Client: What is the target, and where does the binder sit?

Consultant: It is the UPF0178 protein MJA45_10760 from Paenibacillaceae, possibly just one domain of it. The site is helical, with hydrophobic side chains among charged ones. Structures and effects on binding are all predictions, not measurements, and may be mistaken.

Client: The target sequence is: MTNKVIVDADACPVKPEIVRTASAFGIEVWMVASFDHRLAPAEGVKVIQVDRSDQSVDLYIANRIGKGDILVTQDFGLATIGLAKQAVVLSNRGQVYTDRTINFLLENRHEQAKKRRGGKHTKGPRPFTDEDRQRFQQTLTKVLKVLQENLQV

The starting 70-residue minibinder, our first baseline, is: QSKKEYLELILIYLKEGIKRMLNVLQRINDDDDDDDDDDDDEEEAYEFILDIFQDYFKLAKKYFNALQQQ

Predicted starting complex, target first:
Amino acid sequence: MTNKVIVDADACPVKPEIVRTASAFGIEVWMVASFDHRLAPAEGVKVIQVDRSDQSVDLYIANRIGKGDILVTQDFGLATIGLAKQAVVLSNRGQVYTDRTINFLLENRHEQAKKRRGGKHTKGPRPFTDEDRQRFQQTLTKVLKVLQENLQV
Amino acid sequence: QSKKEYLELILIYLKEGIKRMLNVLQRINDDDDDDDDDDDDEEEAYEFILDIFQDYFKLAKKYFNALQQQ
Repeated sequence: MTNKVIVDADACPVKPEIVRTASAFGIEVWMVASFDHRLAPAEGVKVIQVDRSDQSVDLYIANRIGKGDILVTQDFGLATIGLAKQAVVLSNRGQVYTDRTINFLLENRHEQAKKRRGGKHTKGPRPFTDEDRQRFQQTLTKVLKVLQENLQV
Repeated sequence: QSKKEYLELILIYLKEGIKRMLNVLQRINDDDDDDDDDDDDEEEAYEFILDIFQDYFKLAKKYFNALQQQ
């Protein structure tokens, strides 16, 4: 079975980095979008447009992702699915999801909820930078190198 | 089957939520050595447990609602 990179494509800022890096390794990219709009097709890129409901992306990915695949997402719910399916899960900023990183995300969500209950202002996410792009590309490259080495005889 | 697929996702989210709530509860039990701050730490941990529950219940409820519409 051929490994693939599955992308939660809504609001993903690193699509060019994903396509370029995956192409260098000859690995197919699946761009999954939950909105009624088209992603530009490209060589080595499969575009999947699912129903507008949020659960349609999760259902599609859960049924097609498996061990050895890579999932790119910022959503902790979808990351939970990817980890349960034994995929490698990356954030858009190049962090590999683990149980620890999900705990950190839940702690941050808790702190923001506490601030809102106290009537305080909460900050949005920090801006996406060129350093984030470079870190993502480096992390994806490392993950793909490991997968390629694991396929050797 | 679509119904089986919805149920599996519901169970993934509920199982994950329960696991993480129990981990927080275990940390309360392990950290009982601090004398003067125990009540504040316990209250913080209970609030965190409830927030974890809300995060994962919301996810599971989304698929439960979708299943009911089939």

What happens with binder swaps E5→D and E8→D?

Consultant: This mutant is a better predicted binder and becomes the baseline. On helix 1, the shorter D5 keeps the hydrogen bond to target N63, while position 8 has no lasting contact either way. Binder E47 gains a salt bridge to target R117, but neither swap can be credited alone.

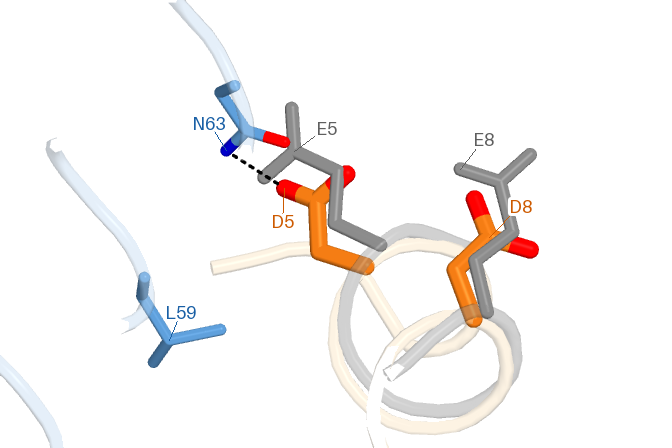
E5→D and E8→D near target L59 and N63, with old side chains gray, new ones orange and target residues blue. Dashes in these pictures mark polar contacts in a single prediction; only those that persist from model to model count as bonds in the text.

Client: How about L9→I and F48→M?

Consultant: The score is essentially unchanged. I9 keeps leucine's contacts with target L59 and I81 and adds A62. On helix 2, M48 covers target L106, E107 and H110 as phenylalanine does, suggesting the ring is dispensable.

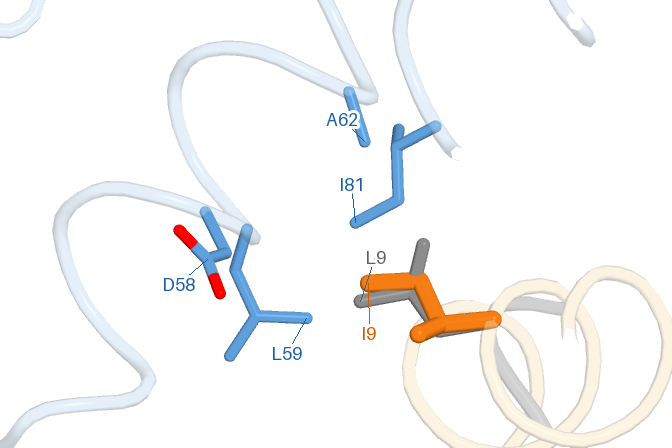
L9→I beside target L59, A62 and I81.

Client: And Y13→E with L59→F?

Consultant: They are expected to hurt badly, leaving no reliable placement. In the baseline, Y13 hydrogen-bonds to the target's G77 backbone and rests against T80 and I81, while binder L59 meets target F76 and G77. Burying a charge or crowding in a ring could each be responsible.

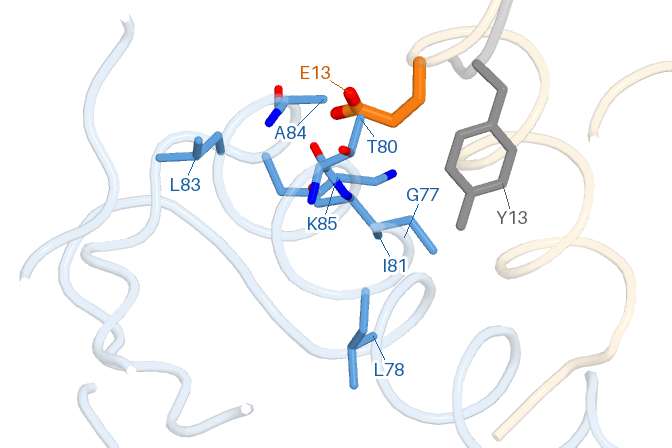
Y13→E, overlaid on the earlier pose, near target G77, T80 and I81.

Client: What of R20→M and D51→M?

Consultant: That is a far poorer predicted binder. R20 loses its salt bridge to target D99 and hydrogen bonds to N103 and the D99 backbone. D51 loses its bonds to target H110 and R117. Both methionines still touch the target, so nonpolar contact seems a poor replacement for these polar links.

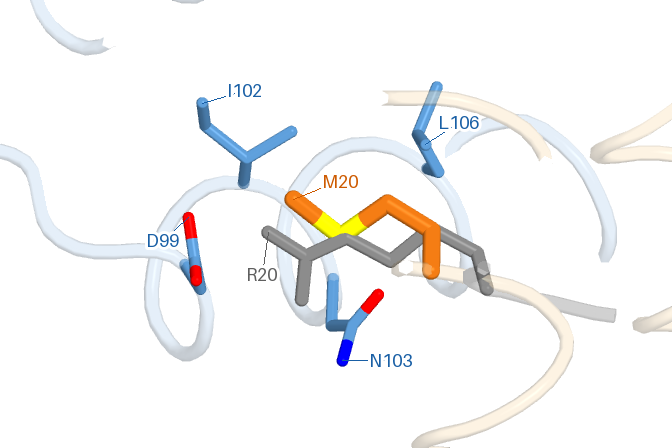
R20→M among target D99, I102, N103 and L106.

Client: Suppose we take E47→V and D55→S.

Consultant: The pair is computed to be unfavorable. V47 still touches target H110 but loses K114 and the R117 salt bridge. S55 trades a salt bridge and close contact with target R109 for a hydrogen bond. The smaller side chains may cover too little surface.

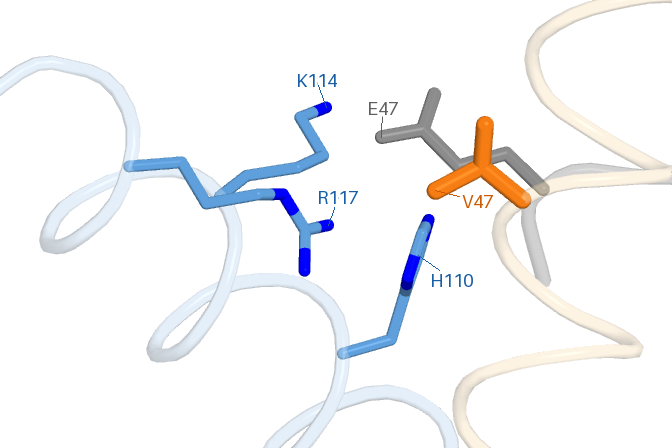
E47→V facing target H110, K114 and R117.

Client: What do Y56→F and A66→Y do?

Consultant: They make little predicted difference. F56 lies against target F76 and L106 just like tyrosine. Where alanine only grazes target Q55, Y66 reaches Q55, S56 and L59, but binder D5 loses its hydrogen bond, perhaps offsetting that.

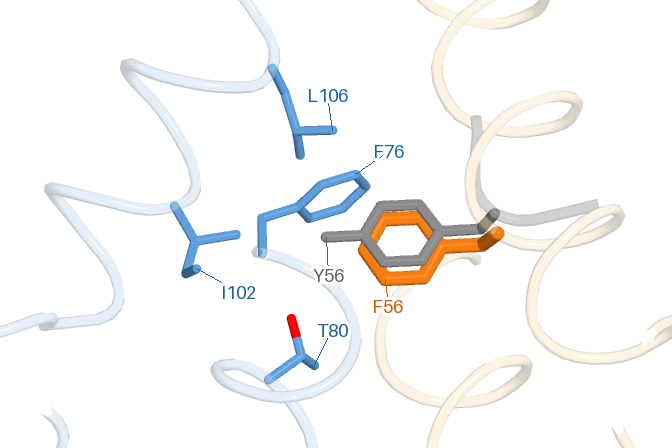
Y56→F near target F76 and L106.

Client: How does D55→Y with Y63→L fare?

Consultant: It is inferior by the score. Y55 gives up the salt bridge to target R109 while reaching F76 and the G77 backbone. L63 cannot keep tyrosine's hydrogen bond to target D58. Binder Y13 also switches its hydrogen bond from target G77 to D58, and the cause is hard to single out.

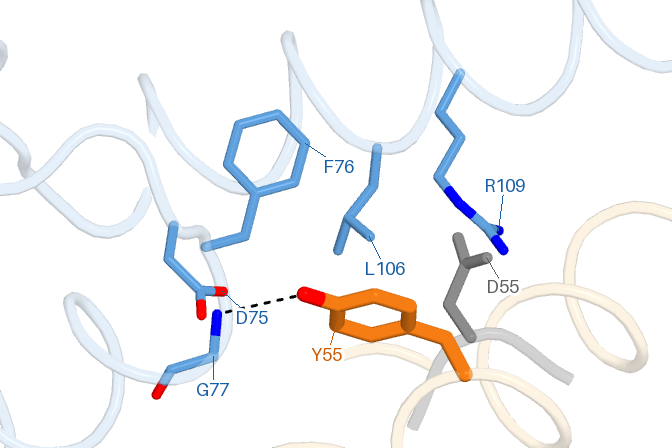
D55→Y beside target F76, G77 and R109.

Client: And K62→M with Y63→K?

Consultant: The prediction stays level. M62 touches target Q55 and loses the salt bridge to D58, but K63 forms one in place of tyrosine's hydrogen bond, plausibly compensating. Binder Y13 switches partners here too, so that shift need not be costly.

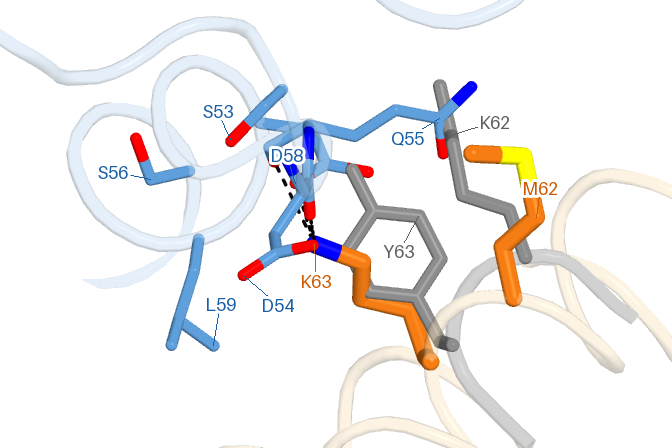
K62→M and Y63→K near target Q55 and D58.

Client: What about E44→L and E47→G?

Consultant: These swaps are expected to hurt. E44's hydrogen bond to target H110 and salt bridge to K114 vanish, along with E47's bridge to R117. The replacements only brush this basic patch, which probably prefers acidic partners.

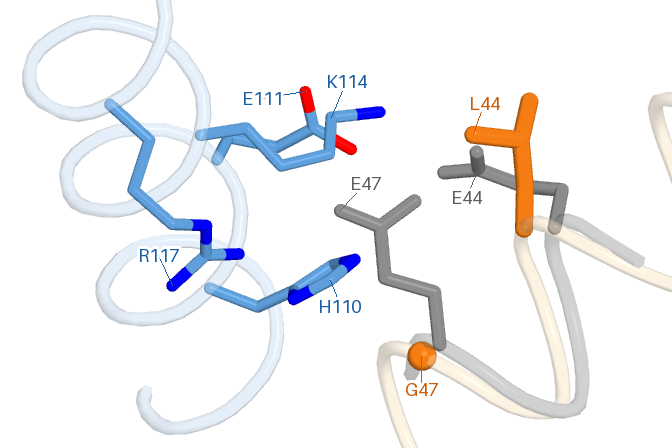
E44→L and E47→G opposite target H110, K114 and R117.

Client: How do Y6→F and L9→F compare?

Consultant: The mutant scores about even with the baseline. F6 keeps tyrosine's contact with target L59, and F9 adds target A62 and N63 to leucine's L59 and I81. Binder Y63 loses its hold on target Q55 and D58, so the extra bulk may simply redistribute contact.

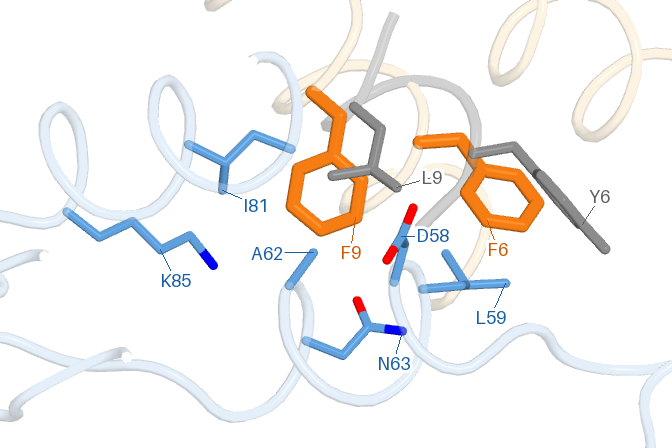
Y6→F and L9→F by target L59, A62, N63 and I81.

Client: What comes of E16→K and K62→L?

Consultant: They are computed to be strongly unfavorable, with no trustworthy bound arrangement. Baseline E16 rests on target T80 near the like-charged D99, so lysine looks attractive on paper. L62 cannot bridge to target D58, and this time no K63 stands in. Either swap could be at fault.

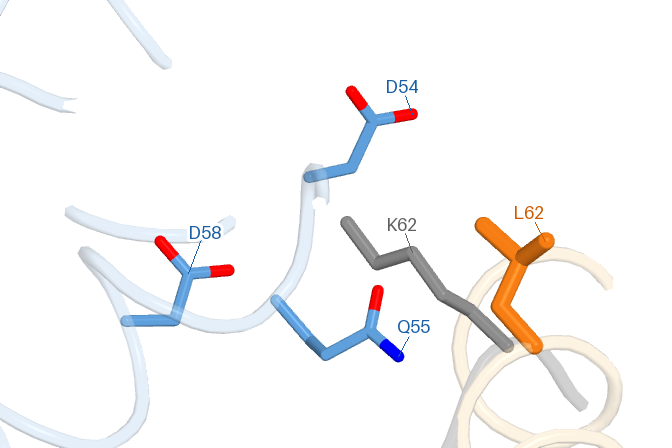
K62→L, overlaid on the earlier pose, near target D54, Q55 and D58.

Client: And E44→D with D55→L?

Consultant: This mutant is superior by the score, and both swaps join the baseline. D44 preserves the bonds to target H110 and K114 and nestles against H110. L55 gives up the R109 salt bridge but keeps touching that residue and adds target F76. Leucine may suit the ring and arginine's hydrocarbon stem, though the swaps' shares are unknown.

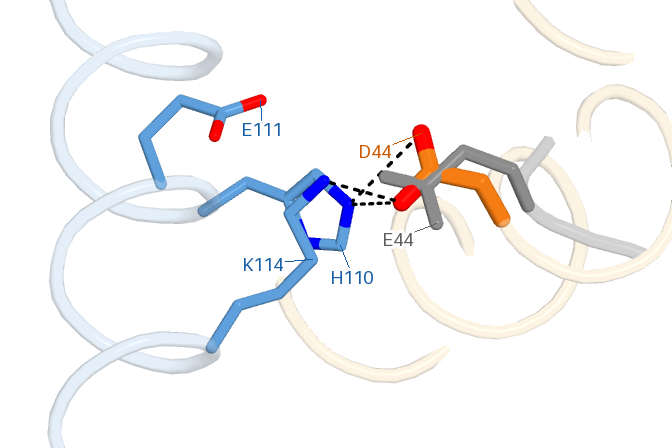
E44→D beside target H110, E111 and K114.

Client: What about N29→L and Q68→L?

Consultant: The predicted effect is negligible. Neither position, on helix 1 and helix 2 respectively, holds a contact with the target before or after.

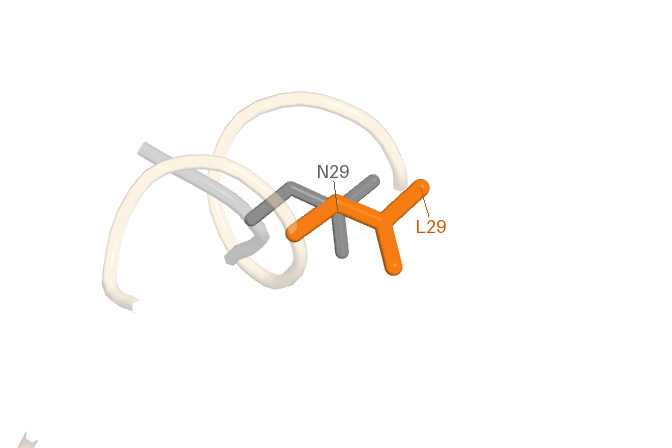
N29→L, with no target residue near enough to show.

Client: And K4→E with F57→Y?

Consultant: They are computed to be neutral. The charge reversal and the added hydroxyl both fall at positions that do not engage the target.

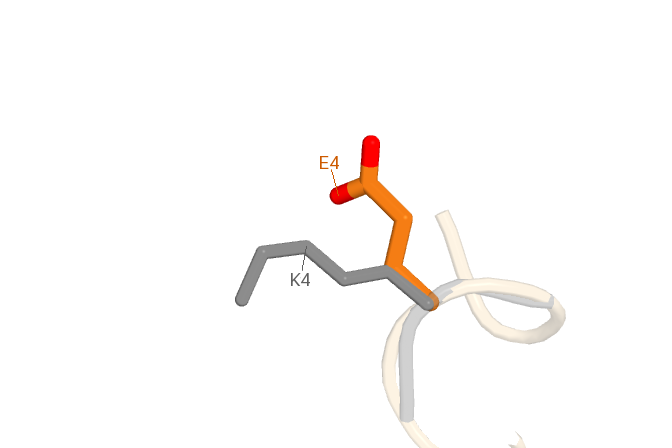
K4→E, with no target residue in range.

Client: How about L9→V and I52→T?

Consultant: The score hardly moves. The shorter V9 keeps target I81 but loses target L59, which binder Y63 now touches. T52 skims target L106, where isoleucine has no lasting contact.

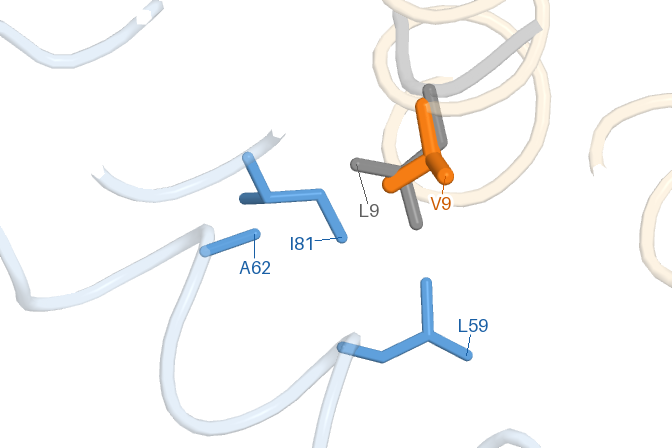
L9→V near target L59, A62 and I81.

Client: What happens with Y56→F and A66→Q?

Consultant: The result is a poorer predicted binder. F56 keeps target F76 and adds L106, while Q66, like alanine, only grazes target Q55. Binder D5 loses its bond to target N63, but that also happens in the neutral mutant containing Y56→F, so the contacts leave this drop unexplained.

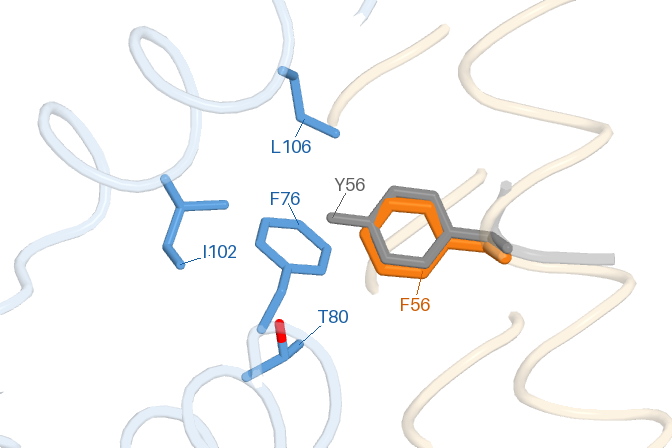
Y56→F with target F76, T80 and L106.

Client: And R27→K with E47→D?

Consultant: They are expected neither to help nor to hurt. K27 loses arginine's salt bridge to target E107, and the shorter D47 loses the one to target R117. Neither bridge seems essential, so the earlier declines involving position 47 may owe more to lost charge or the accompanying swaps.

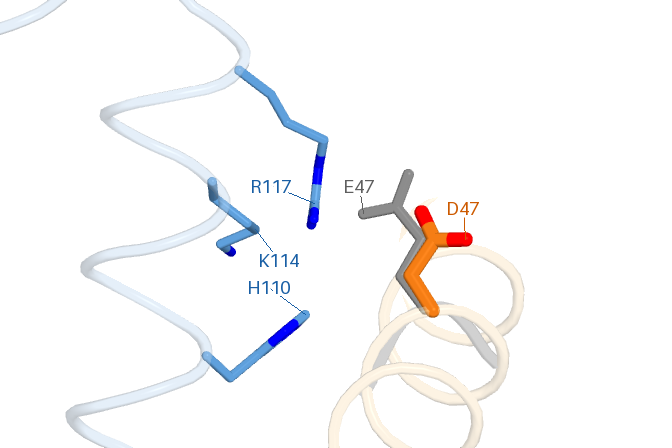
E47→D opposite target H110, K114 and R117.

Client: What of L9→F and Y13→R?

Consultant: The mutant is far inferior by the score and finds no dependable position on the target. Since F9 is tolerated alongside F6, suspicion falls on R13. Like glutamate, it would put a charge where tyrosine's ring meets target G77, T80 and I81.

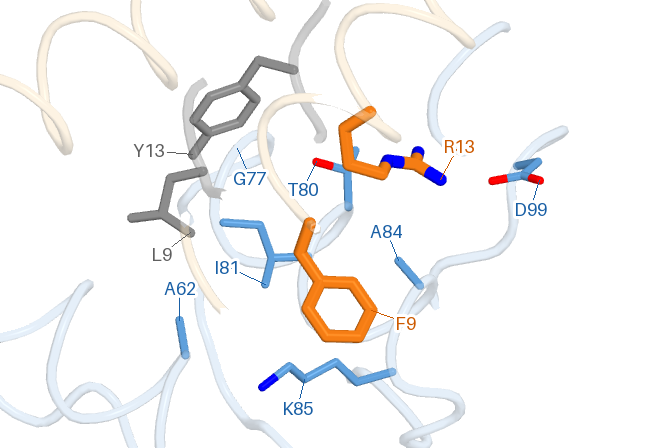
L9→F and Y13→R, with target A62, G77, T80 and I81.

Client: And L9→V with L11→I?

Consultant: Predicted binding is about the same. V9 again keeps target I81 and lets go of target L59, while position 11 stays off the interface. Binder K62 loses its bridge to target D58 at no evident cost.

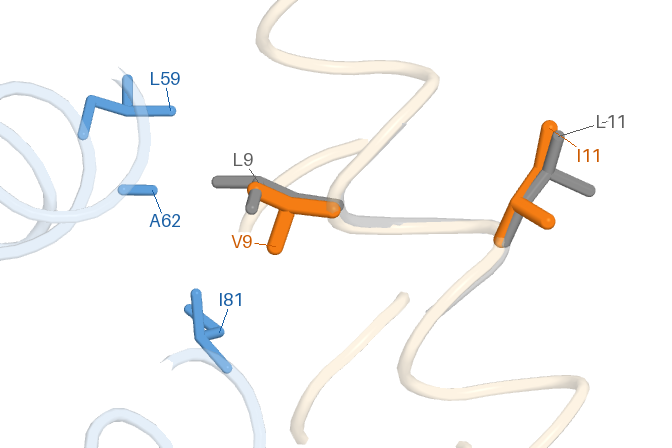
L9→V and L11→I, with target L59, A62 and I81.

Client: Which design comes out best overall?

Consultant: The one carrying E5→D, E8→D, E44→D and D55→L, a better predicted binder than the start, with a confidently modelled interface.

Its sequence is: QSKKDYLDLILIYLKEGIKRMLNVLQRINDDDDDDDDDDDDEEDAYEFILDIFQLYFKLAKKYFNALQQQ

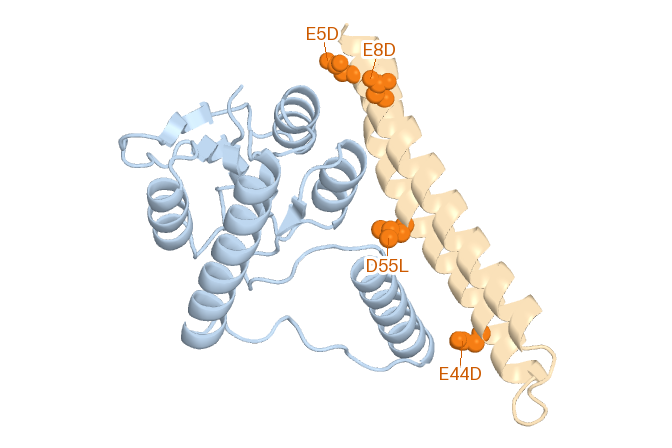
The final complex, with the target pale blue, the binder pale orange and side chains that differ from the start as orange spheres.

Client: So what does this target want from a binder?

Consultant: The predictions favor a hydrophobic center with polar edges, though every inference comes from paired swaps. In the center, they favor binder Y13 against target G77, T80 and I81, and binder L55, Y56 and L59 around target F76. Binder position 9 accepts various hydrophobic side chains, and 48 takes phenylalanine or methionine.

At the edges, they favor binder R20 facing target D99 and N103, acids at binder 44 and 51 facing target H110, K114 and R117, and a polar partner for target D58 at binder 62 or 63. They argue against a charge at 13, replacing R20 and D51 with nonpolar residues, stripping the acids from 44 and 47, and combining E16→K with K62→L.